Nanobody variants against a bacterial four-helix bundle protein

The target is a bacterial four-helix bundle protein: MTIKTKFDLEERTTEFAKSVIHLCKTLPFSPINERLISQLVGAAGSIGANYREANDALGKKDFLQRMRISRREAKETIHWLELIAEANENKRQEIELLYQEATELKKILSAIINKTEAINQSIS

The starting nanobody, numbered sequentially along its chain, is: QLQLVESGGGLVQAGGSLRLSCTASGSQYLMGWFRQGPGKEREFVAVIPVATGGTYYVDSVKGRFTISRDNAKNTLYLQMNSLKSEDTAVYYCAASRSMDLEMEYWGKGTRVTVSS

Predicted complex (target, then binder):
Amino acid sequence: MTIKTKFDLEERTTEFAKSVIHLCKTLPFSPINERLISQLVGAAGSIGANYREANDALGKKDFLQRMRISRREAKETIHWLELIAEANENKRQEIELLYQEATELKKILSAIINKTEAINQSIS
Amino acid sequence: QLQLVESGGGLVQAGGSLRLSCTASGSQYLMGWFRQGPGKEREFVAVIPVATGGTYYVDSVKGRFTISRDNAKNTLYLQMNSLKSEDTAVYYCAASRSMDLEMEYWGKGTRVTVSS
């Protein structure tokens, strides 16, 4: 198939983390930004890392556990983006685009979790 | 609210080159080019995430087309080389608030015709 209709979620989470890193490289060096950058990069990178772990899960319980961690990291990323926007008003536009993508990733992860949980209920 | 205006379409012989431009009134997370050939569905051609500048292409254009963006001018380009008759289409500039090929904003399109 030569037509791409959506990005693979491993690709999409990686591109998101790269976008966060690109933003962080543009921020002025300060004690506030050092702390926020450390937290933001860690959380953003962990979304994809935990999603990849979920794809290697040995069963549904392990898969769901890893997916829930990935979603938690997306929620945390959103929090750090709000704080880094407060600290860096001149980057608001760029940060808001990242906030939108992080929110979409959280929704996607939630949908996967909910669908998987619904299958369990239906079978059991 | 986002306005996208394409230009640069035209008639070109097979093997030729053409450069499309798209001026945008604002920035979004993802920008790109789609095309619709005669009797076909609209298809993804190339996209570029605005922050990273990474490039993603449909397989059929890899090595022949180059997407790029001038951040200062908020202008998107598609350099099309080694054109083939199957590249004949209306080319659309598009943008999205997220990394999603279901684009939210569309230009009116510019026609590219590749003659054999």

All structures and effects on binding described here are predicted by computation, and none has been measured.

(1) The first candidate introduces R97S into the starting nanobody, which serves as the reference until a candidate improves on it. Binder R97 only grazes target L97 and Q100. Computed binding goes down, and the substitution is dropped. The serine variant has no reliably modelled pose, and the faint contacts of the arginine do not explain the loss.

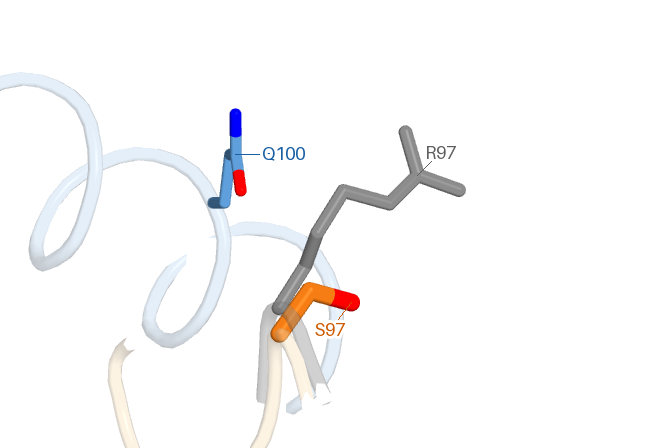
R97S beside target Q100, with the old side chain in gray, the new one in orange and the target in blue. The close-ups each come from a single predicted structure, whose polar contacts are dashed; the discussion ignores those that don't recur across predictions.

(2) Y56D replaces a binder tyrosine that rests against target F7 and hydrogen-bonds to target E15. The substitution is expected to hurt badly, so Y56 stays. This candidate cannot be placed on the target with confidence. Aspartate probably costs the aromatic contact with F7 while also bringing a negative charge close to the carboxylate of E15.

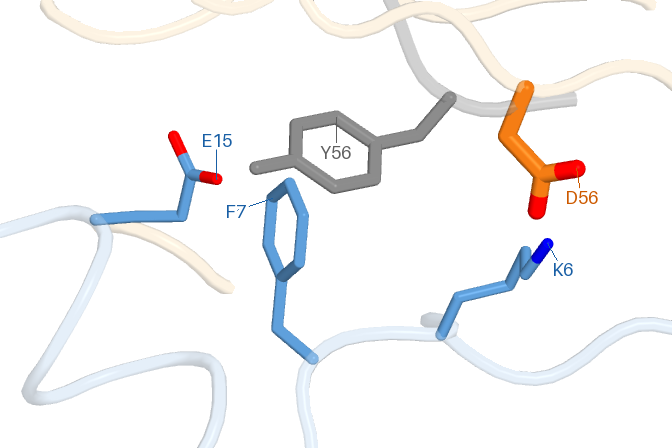
Y56D with target K6, F7 and E15.

(3) M99I alters a binder methionine that lies against target F7, R12 and E15, with its backbone hydrogen-bonded to target R12 and E101. Computed binding goes down sharply, and the reference stands. No dependable pose emerges. Isoleucine is also hydrophobic, but it is shorter and branches next to the backbone, so it may not fit the space that the flexible methionine occupies.

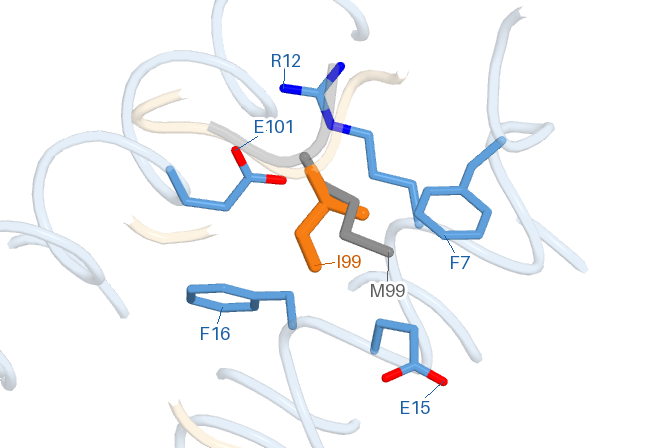
M99I among target F7, R12, E15, F16 and E101.

(4) M99Q exchanges the same methionine, in contact with target F7, R12, E15 and E101, for an amide of similar length. Glutamine is expected to hurt severely and is not kept. Its contacts are uncertain because the complex is not modelled with confidence. Length alone seems insufficient, perhaps because a polar amide is a poor replacement for the thioether beside the ring of F7.

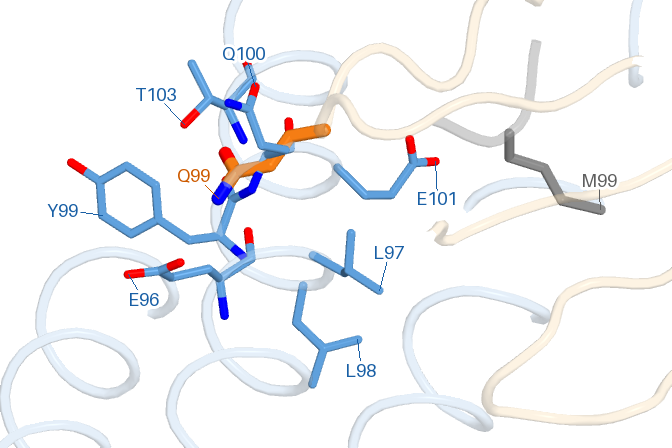
The M99Q variant laid onto the reference pose, with target E96, L97, L98, Y99, Q100, E101 and T103.

(5) T52S removes a methyl group from a binder threonine that hydrogen-bonds to target E15 and sits against E15, K18 and S19. Computed binding goes up, and this candidate becomes the reference. S52 keeps the hydrogen bond and touches target K18, S19 and now H22, while binder Y56 gains close contact with E15. The smaller side chain may let the loop settle against the helix without giving up its hydroxyl.

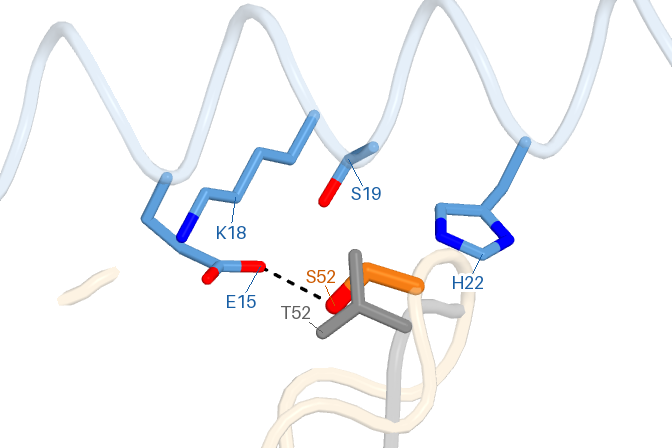
T52S facing target E15, K18, S19 and H22.

(6) M99L puts leucine where the binder methionine meets target F7, R12 and E15 and bonds through its backbone to target R12 and E101. Computed binding goes far down, and M99 is retained. The leucine variant yields no trustworthy pose. Taken with isoleucine and glutamine, this suggests that the site needs a side chain that is at once long, unbranched and nonpolar.

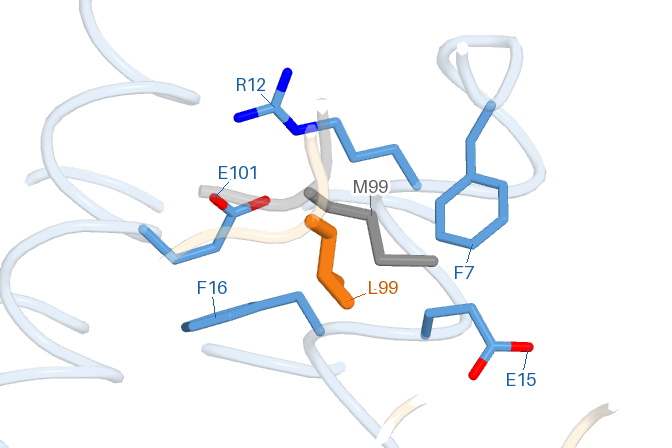
M99L with target F7, R12, E15, F16 and E101.

(7) G54S adds a small polar side chain to a binder position that has no persistent contact with the target. The substitution is expected to help, and it joins T52S in the reference. S54 forms a hydrogen bond to target E15, which already accepts bonds from binder S52 and Y56. The likely benefit is that a previously idle position now helps satisfy this carboxylate while adding little bulk.

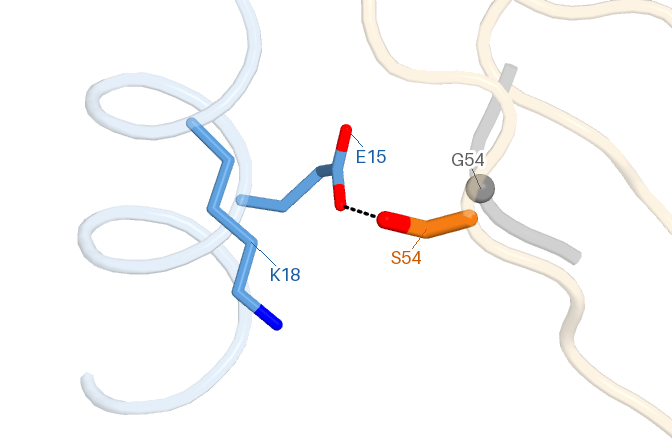
G54S near target E15 and K18.

(8) L101V shortens a binder leucine that, in the current reference, nestles against K4, T5 and F7 in the target's N-terminal loop. Computed binding goes down steeply, so the leucine stays. V101 makes no lasting contact with the target, and the backbone hydrogen bond from binder M99 to target R12 also disappears. Valine appears too short to reach the target loop, and the loss of that support may unsettle M99.

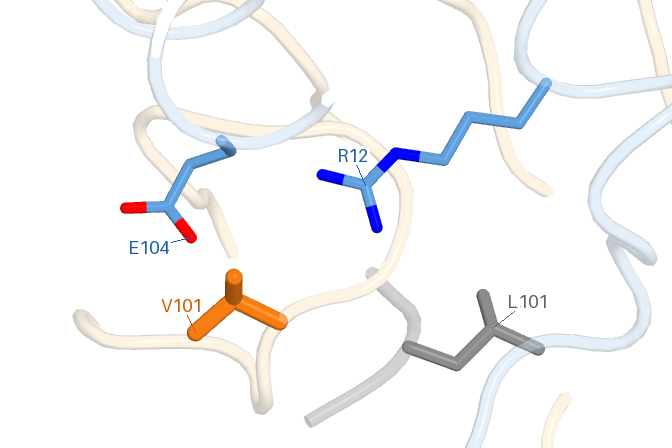
L101V with target R12 and E104, the reference binder laid onto the candidate's pose.

(9) S54Y replaces the binder serine that hydrogen-bonds to target E15 with an aromatic residue that also carries a hydroxyl. It is expected to hurt greatly, and S54 remains. No binding arrangement is predicted with confidence. The ring probably holds its hydroxyl too far out to reproduce the serine's bond, and it may crowd a position that accommodates glycine and serine.

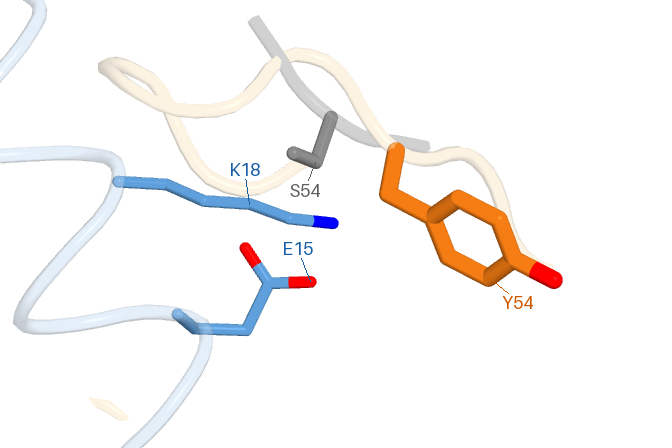
S54Y near target E15 and K18.

(10) R97K changes the binder arginine that brushes target L97 and Q100 into the other long basic residue. Computed binding is essentially unchanged, and the reference keeps arginine. K97 makes the same marginal contacts. Since lysine is tolerated and serine is not, positive charge or side-chain length may matter here, although the contacts do not show how.

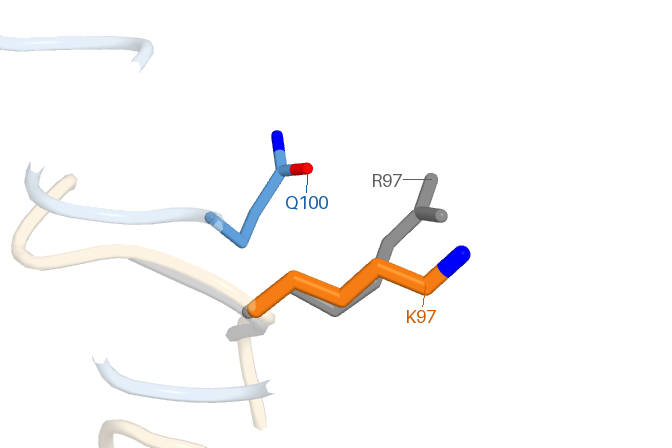
R97K beside target Q100.

(11) A51I enlarges a binder alanine whose only contact is with target S19. Computed binding goes up, making A51I/T52S/G54S the reference. I51 still touches S19 and extends to target L23, E94, L97 and L98. Nearby, binder S52 gains packing against S19 relative to the outgoing reference, while binder Y29 loses it. Isoleucine probably fills a leucine-rich patch between target helices that alanine cannot reach.

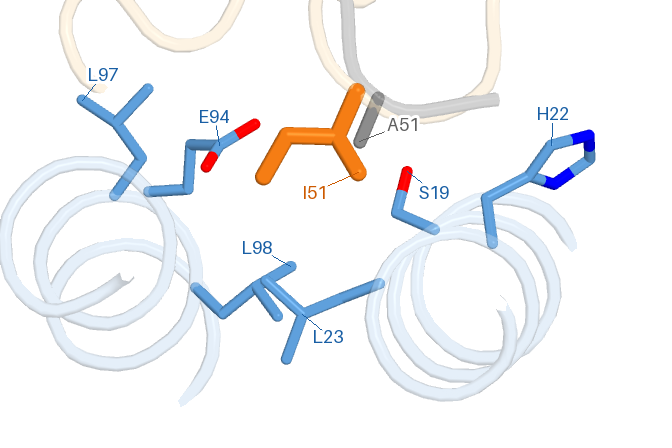
A51I among target S19, H22, L23, E94, L97 and L98.

(12) I51Y swaps that isoleucine, seated against target S19, L23, E94, L97 and L98, for tyrosine. This substitution is expected to hurt and is set aside. Y51 hydrogen-bonds to the backbone of E94 and keeps most of the contacts, but loses L23. Binder S52 loses its packing against target S19 and H22, while binder Y29 regains packing against S19. The flat, larger ring seems to fit the patch less well and to disturb its neighbor, outweighing the added bond.

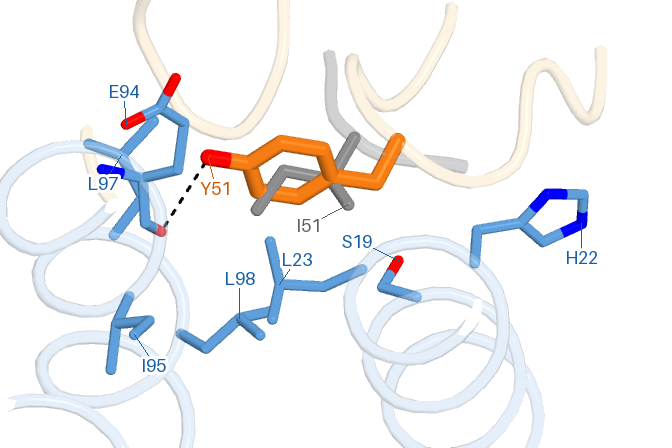
I51Y with target S19, H22, L23, E94, I95, L97 and L98.

(13) Y29T removes the ring of a binder tyrosine that hydrogen-bonds to target S19 and lies across target L97 and E101. Computed binding goes down by a wide margin, and Y29 is kept. The candidate's position on the target is left uncertain. Threonine also has a hydroxyl, but is presumably too short to bridge S19 and the helix bearing L97 and E101.

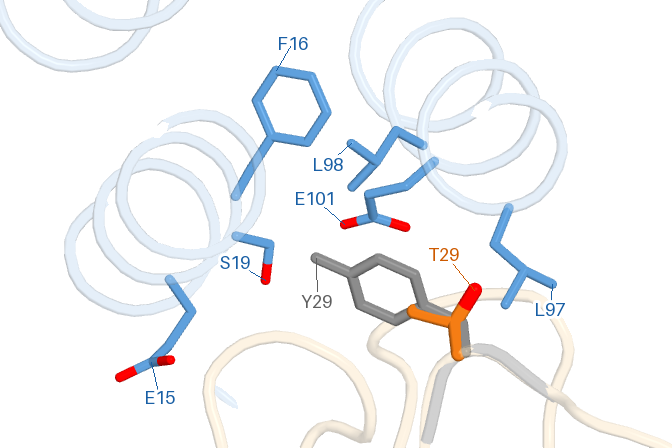
Y29T with target E15, F16, S19, L97, L98 and E101.

(14) I51S places a small polar residue where the binder isoleucine covers target S19, L23, E94, L97 and L98. Serine is expected to hurt substantially, and the reference retains I51. S51 touches only S19, forming a hydrogen bond to its backbone. Uncovering the leucines is the likely cost. As with tyrosine, a new hydrogen bond does not appear to compensate for poorer hydrophobic contact.

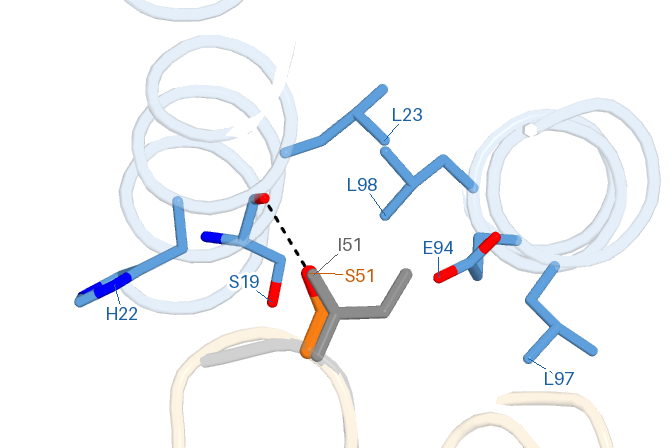
I51S among target S19, H22, L23, E94, L97 and L98.

(15) M103V changes a binder methionine that does not consistently touch the target. Computed binding goes down sharply, so M103 stays. V103 has no steady contact either, but the interface shifts elsewhere. Binder F44 and L101 lose target K4, the backbone of binder M99 loses its bond to target R12, and binder F34 and W106 pick up target I3. M103 may therefore act indirectly, supporting the shape of the loop that presents M99 and L101.

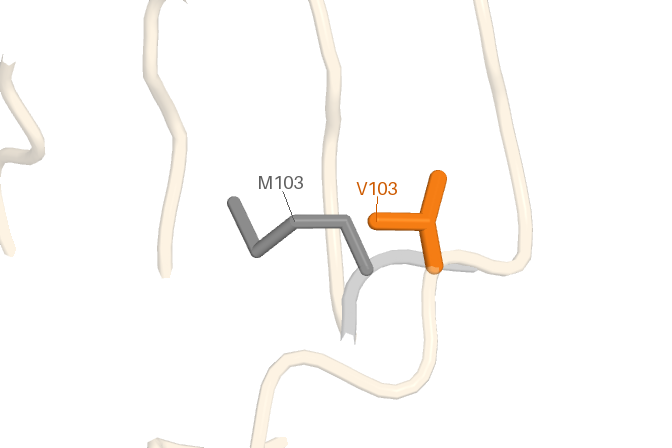
M103V, with no target residue close enough to be drawn.

(16) Y56F takes the hydroxyl from the binder tyrosine that leans on target F7 and E15 and hydrogen-bonds to E15. Computed binding holds about level, and tyrosine stays in the reference. F56 keeps the contact with F7 but no longer engages E15. Set against Y56D, this points to the ring as the important feature, at least when binder S52 and S54 are available to bond to E15.

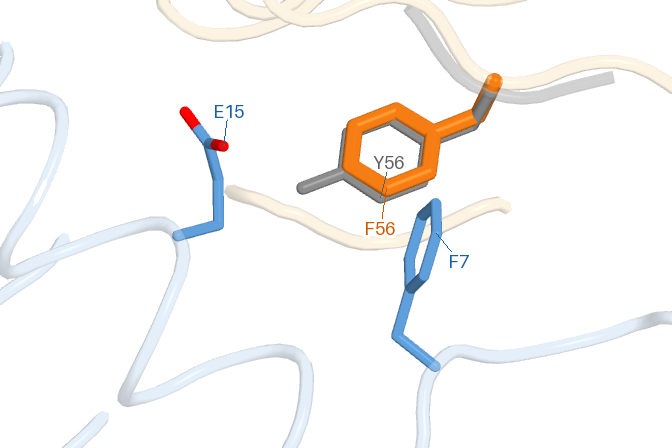
Y56F with target F7 and E15.

(17) S52N introduces an amide in place of the binder serine that hydrogen-bonds to target E15 and contacts target K18, S19 and H22. Computed binding goes down, and the serine is kept. N52 bonds to E15, including its backbone, and to S19, and it still touches H22 but not K18. Binder Y29 gains a bond and packing with E15, whereas binder S54 and Y56 lose their bonds to it and Y56 also loses its packing there. The larger residue probably forces a less favorable arrangement around the glutamate.

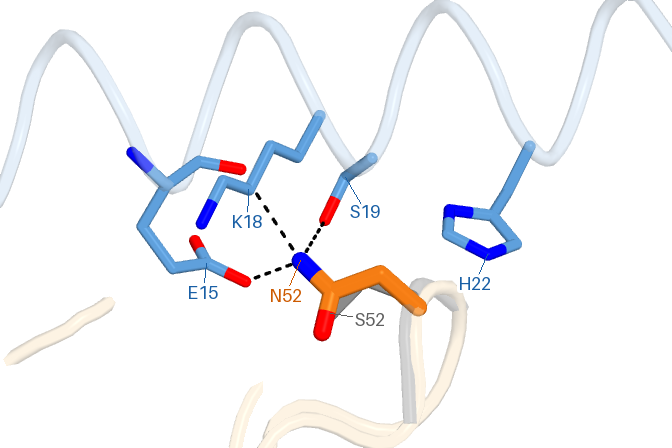
S52N facing target E15, K18, S19 and H22.

The best design overall is A51I/T52S/G54S, which has a confidently modelled interface and computed binding far above that of the starting nanobody. Its sequence is: QLQLVESGGGLVQAGGSLRLSCTASGSQYLMGWFRQGPGKEREFVAVIPVISGSTYYVDSVKGRFTISRDNAKNTLYLQMNSLKSEDTAVYYCAASRSMDLEMEYWGKGTRVTVSS

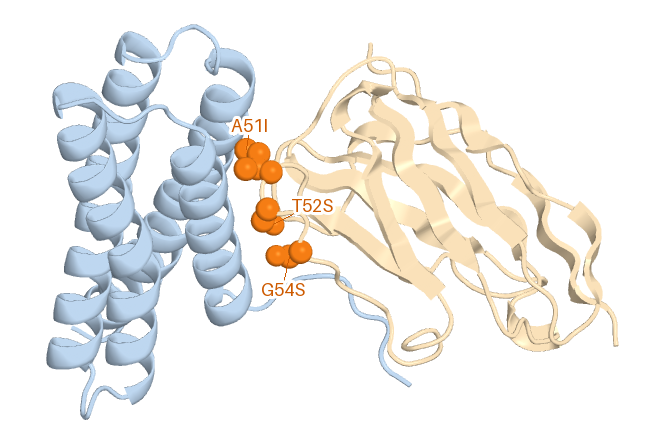
The whole final complex, with the target in pale blue, the binder in pale orange and the side chains of A51I/T52S/G54S as orange spheres.

The predictions favor a binder that covers the target's nonpolar surfaces with closely fitting side chains. Binder position 51 does best with isoleucine against target L23, L97 and L98, and position 29 with a tyrosine spanning target S19, L97 and E101. Around target F7, the preference is for an aromatic ring at binder position 56, methionine at 99 and leucine at 101. Binder F44, V47 and P49 also contact the target, at K4, F7 and E15 respectively, but no candidate tests them.

Around target E15, the predictions favor small hydrogen-bond donors, with serine at both binder positions 52 and 54. They also favor keeping binder M103 and a long basic residue at 97, despite little or no direct contact. They disfavor bulkier residues at 52 and 54, aspartate at 56, branched or polar replacements at 99, shorter side chains at 29 and 101, and trading hydrophobic fit at 51 for a hydrogen bond.